Binding a helical face of an actinomycete DUF4062 protein

A binder for this site on a DUF4062 domain-containing protein from Actinomycetes has to reconcile two kinds of chemistry. The surface mixes nonpolar side chains, which favor burial, with polar and charged groups, which need partners if they are taken out of water. All structures and outcomes here are computed predictions, and none comes from an assay.

Target sequence: MKVFISSVREGLEEERDSLRGLIMALGHTPVLFEDFSAQPVPSREACLTALESADVYLLLLGPNYGHVFLETGHSATHDEWVYAQQLGKPRLVYRKNGVRFEPDQQEFSRIVQAYATGVFRDSFSNSAELQTKVVQGLRELNRNHPTWISGS

Starting binder: SSEDEEERRRQARKVARGFRSIAREYRKEFEEIKAAKGESDEAEEVEQQLNLLVALIEEYEDGGGSEELEDRILDVAMRIIKMEKRLQQ

The 89-residue minibinder meets the target through its first and third helices, and it serves as the current lead until a design improves on it. Substitutions are always in the binder, and the residues named as their contacts belong to the target.

The first design combines E25Q and E29R in helix 1. Binder Glu25 lies against target Ala128 and hydrogen-bonds to its backbone, while Glu29 hydrogen-bonds to Asn126. The predicted outcome is a gain of affinity, and both substitutions are kept. Gln25 still rests on Ala128 and Arg29 only grazes Asn126, so the contacts do not explain the gain. Removing negative charge near target Glu129 may help.

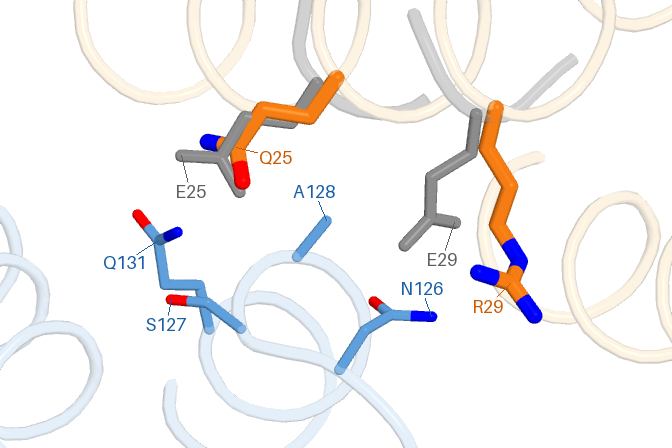
E25Q and E29R near target Asn126, Ser127, Ala128 and Gln131, with old side chains gray, new ones orange and target residues blue. Each close-up shows one of several predicted models, with close polar atoms joined by dashes; only those that persist from model to model count as bonds in the text.

V15A and Q25K alter the binder's contacts with target Leu26 and Ala128, respectively. Modelled affinity falls relative to the current lead. The variant cannot be placed reliably on the target, and either lost nonpolar bulk or added charge could be responsible.

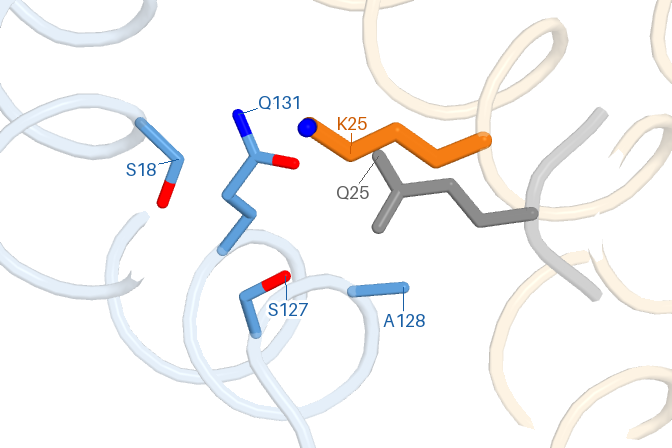
Q25K beside target Ser127, Ala128 and Gln131.

E70F, in helix 3, replaces a glutamate that lies along target Arg139 and forms a salt bridge with it. The predicted interaction is greatly reinforced, and this design becomes the current lead. Phe70 contacts Leu26, Val135 and Arg139. Elsewhere, binder Gln11 gains a hydrogen bond to the backbone of Ala25, and Glu67 loses its salt bridge to Arg143. Covering a nonpolar patch with a ring is probably worth more than exposed ion pairs.

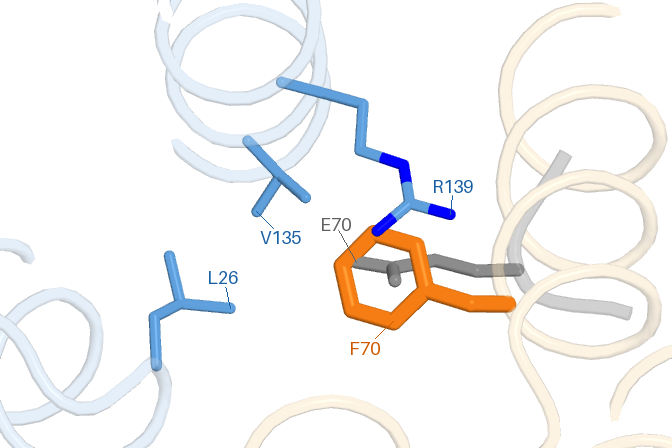
E70F among target Leu26, Val135 and Arg139.

Q25R changes a glutamine that, in the current lead, touches target Ala128 and hydrogen-bonds to its backbone. The prediction is a large loss of affinity, with no dependable binding arrangement. A long cation probably fits poorly here, since backbone amides at the start of a helix favor hydrogen-bond acceptors.

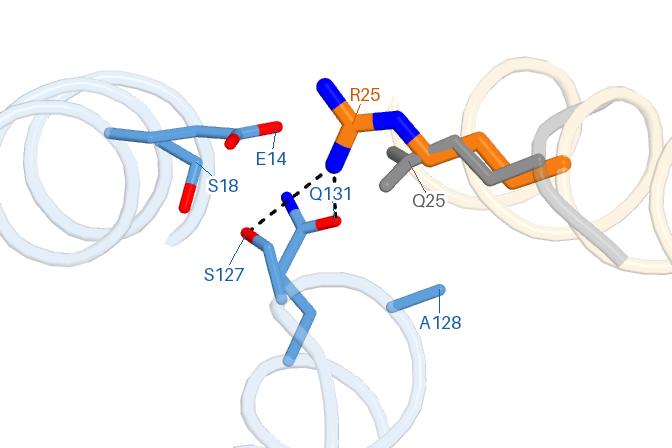
Q25R near target Ser127, Ala128 and Gln131.

F19I replaces a helix 1 ring that only brushes target Val135. Computed affinity drops. Ile19 makes no lasting target contact, and the bond from binder Gln11 to Ala25 disappears. The ring may help to position its neighbors, at least in this design.

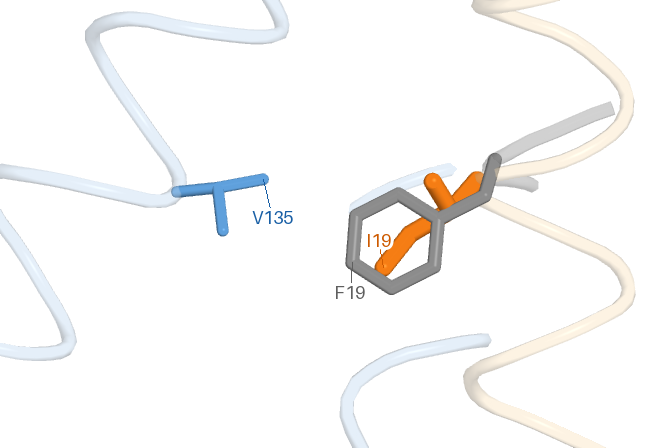
F19I opposite target Val135.

V15G removes a side chain in light contact with target Ala25 and Leu26. The modelled interaction is severely undermined. Gly15 makes a backbone hydrogen bond with Ala25, but Gln11 loses its own. Glycine offers no nonpolar cover and tends to loosen helices, and either effect could contribute.

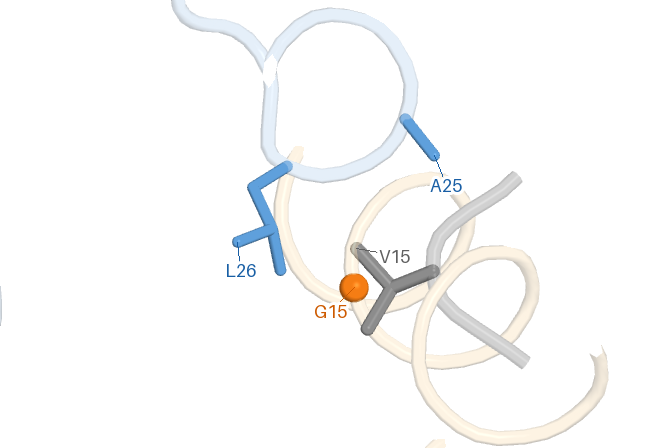
V15G beside target Ala25 and Leu26.

A77M lengthens a helix 3 residue that scarcely reaches target Thr132. A gain of affinity is predicted, and the substitution is carried forward. Met77 settles against Thr132, and binder Leu74 gains contact with Gln136. The flexible, nonpolar chain seems to fill space that alanine leaves empty.

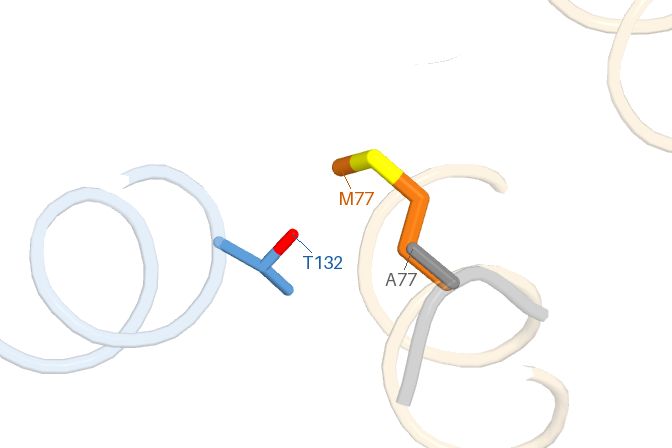
A77M against target Thr132.

The next design pairs K14R with F19I. Binder Lys14 rests on target Ala25, and Phe19 skims Val135. Predicted affinity stays about level, so neither substitution is kept. Arg14 and Ile19 touch those same partners only lightly. The earlier cost of F19I may depend on context, or be offset by K14R.

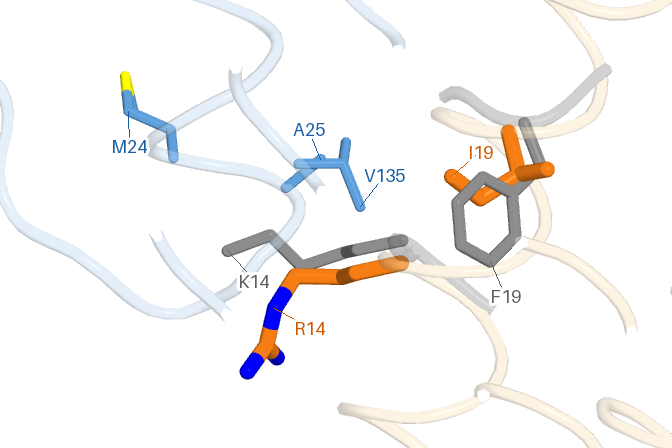
K14R and F19I near target Met24, Ala25 and Val135.

E67D and I81N lie toward opposite ends of helix 3. Binder Glu67 makes a salt bridge and a backbone hydrogen bond with target Arg139, while Ile81 lies against Glu129 and Thr132. The computed interaction is reinforced, and both enter the current lead. Asp67 preserves the links to Arg139, and Asn81 hydrogen-bonds to Glu129. Binder Gln25 also trades packing against Ala128 for a hydrogen bond to Ser127. An amide plausibly suits a carboxylate neighbor better than a hydrocarbon does, but neither substitution is tested alone.

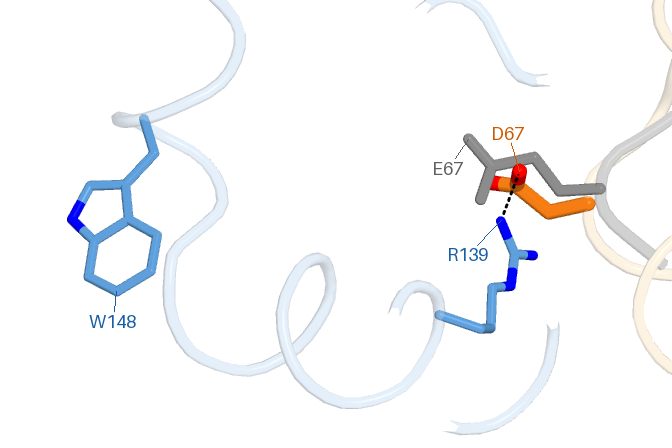
E67D with target Arg139 and Trp148.

M77K puts a charge where methionine covers target Thr132. The expected result is a large loss of affinity, and no credible complex emerges. Lysine has a similar reach, so the likely problem is a partly buried charge close to target Lys133.

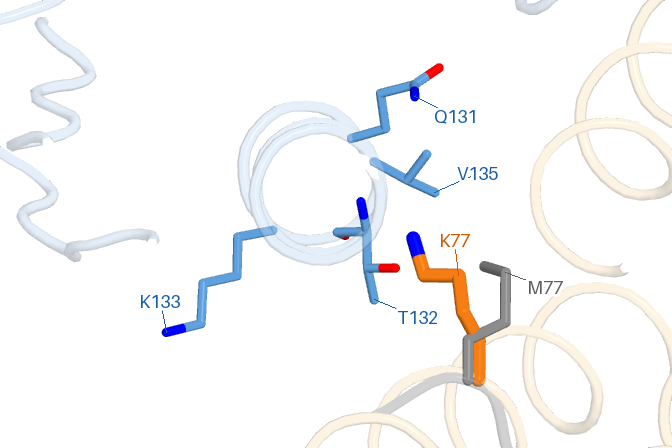
M77K laid onto the earlier design's pose, near target Thr132 and Lys133.

Q25M replaces an amide that now hydrogen-bonds to target Ser127, Gln131 and the backbone of Ala128. Affinity declines in the model. Met25 lies against Ser127 and Ala128 without those bonds, and binder Ile22 gains contact with Leu22 while Phe70 loses Leu26. Packing alone apparently cannot replace the polar network.

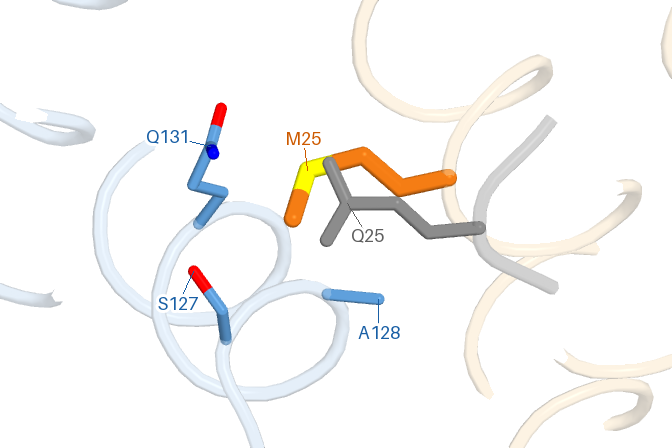
Q25M beside target Ser127, Ala128 and Gln131.

Y26H and M77H change two binder residues that meet target Thr132. Met77 rests against it, while Tyr26 hydrogen-bonds to it and also engages Ala128 through packing and a backbone hydrogen bond. The predicted interaction is badly undermined, leaving the binder's placement uncertain. Histidine may be too short or too polar at either position.

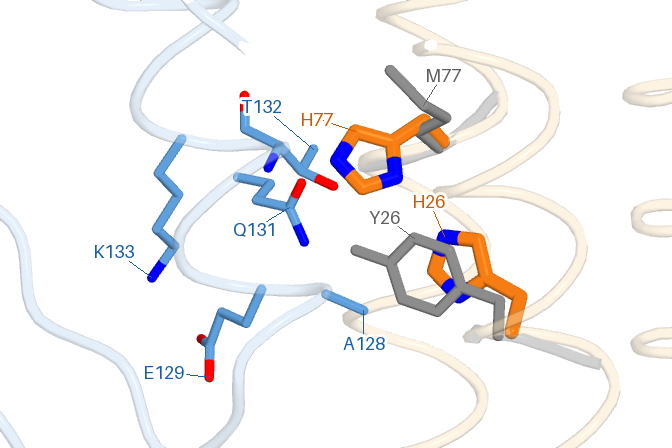
Y26H and M77H laid onto the earlier design's pose, near target Ala128, Glu129 and Thr132.

M78V shortens a side chain that spans target Thr132, Lys133 and Gln136. Essentially no change in affinity is predicted, and methionine stays. Val78 only brushes Thr132 and Gln136, which suggests that the wider contact adds little.

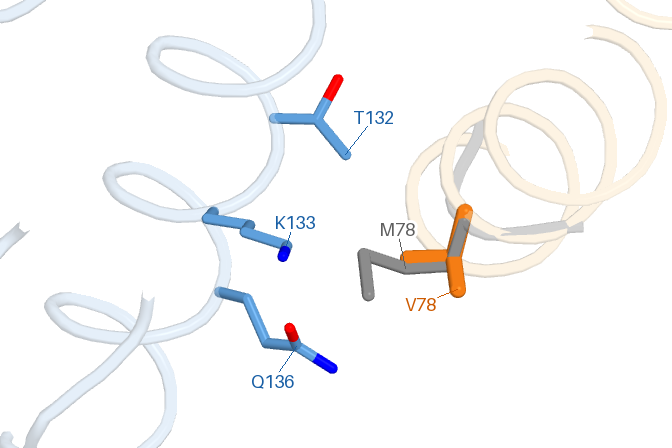
M78V facing target Thr132, Lys133 and Gln136.

Y26F and L74V remove the hydroxyl of a tyrosine bonded to target Ala128 and Thr132, and trim a leucine seated against Val135 and Gln136. Modelled affinity falls steeply. Phe26 still touches Ala128 but makes no hydrogen bonds, and Val74 only skims Thr132 and Gln136. Binder Gln11, Val15 and Gln25 also lose hydrogen bonds, suggesting a wider shift that either substitution could cause.

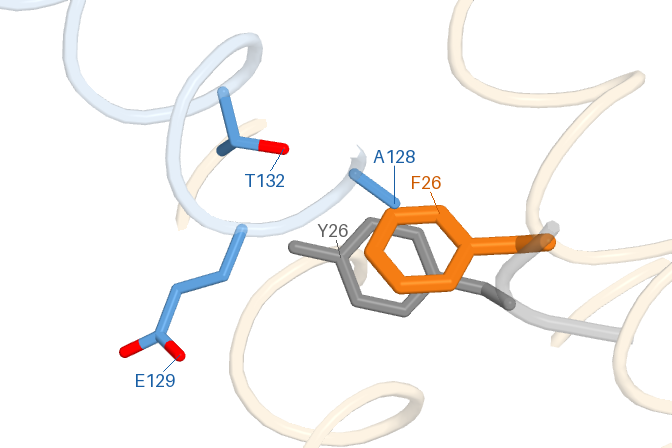
Y26F near target Ala128, Glu129 and Thr132.

L74M and M78W alter neighboring turns of helix 3, where Leu74 meets target Val135 and Gln136, and Met78 meets Thr132, Lys133 and Gln136. The computed interaction is greatly weakened, and no reliable pose is found. Tryptophan may crowd the target helix, though the loss of leucine's shape could matter too.

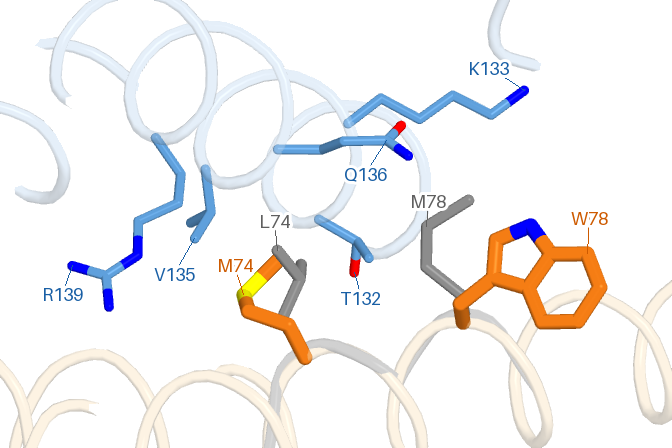
L74M and M78W laid onto the earlier design's pose, near target Thr132, Lys133, Val135 and Gln136.

G18E and D71S change a glycine that just reaches target Ala25 and an aspartate that forms salt bridges with Arg139 and Arg143. The predicted outcome is a large loss of affinity, with the complex poorly defined. Glutamate may not fit where the helices pass closely, and serine cannot pair charges, but the two effects are not separated.

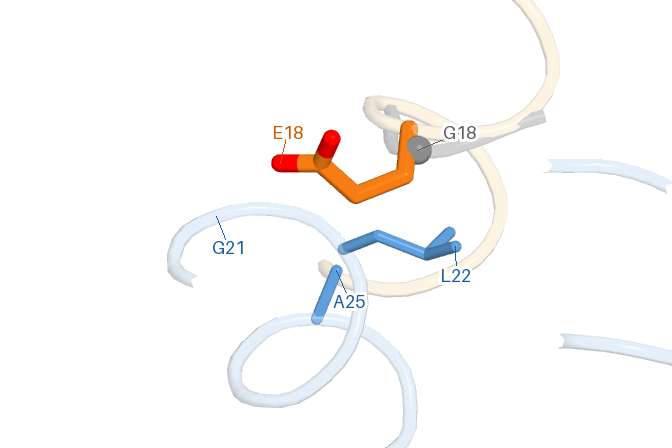
G18E laid onto the earlier design's pose, near target Gly21, Leu22 and Ala25.

The best design carries E25Q, E29R, E67D, E70F, A77M and I81N. Its interface is modelled with confidence, and it is predicted to bind far better than the starting binder.

Final binder: SSEDEEERRRQARKVARGFRSIARQYRKRFEEIKAAKGESDEAEEVEQQLNLLVALIEEYEDGGGSDELFDRILDVMMRINKMEKRLQQ

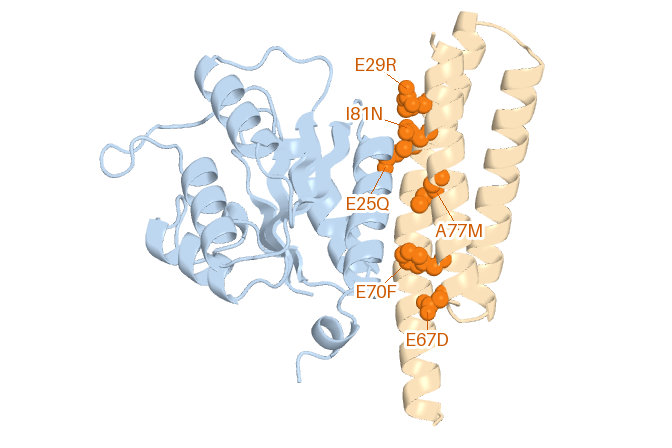
The final complex, with the target pale blue, the binder pale orange and side chains that differ from the start as orange spheres.

For this target, the predictions favor a nonpolar center bordered by matched polar groups. The clearest preferences in the binder are an aromatic ring at 70, against target Leu26, Val135 and Arg139, and a flexible nonpolar chain at 77, over Thr132. They also favor valine at 15, beside Leu26, and a neutral amide at 25, near Ser127, Ala128 and Gln131. Evidence from paired substitutions supports, less firmly, Tyr26 for hydrogen bonding, Leu74 for packing, Gly18 for a close approach, acids at 67 and 71 facing the target's arginines, and Asn81 beside Glu129. Position 78 tolerates a smaller side chain. The predictions argue against a long cation at 25 or 77, methionine at 25, glycine at 15 and, tentatively, a bulky ring at 78.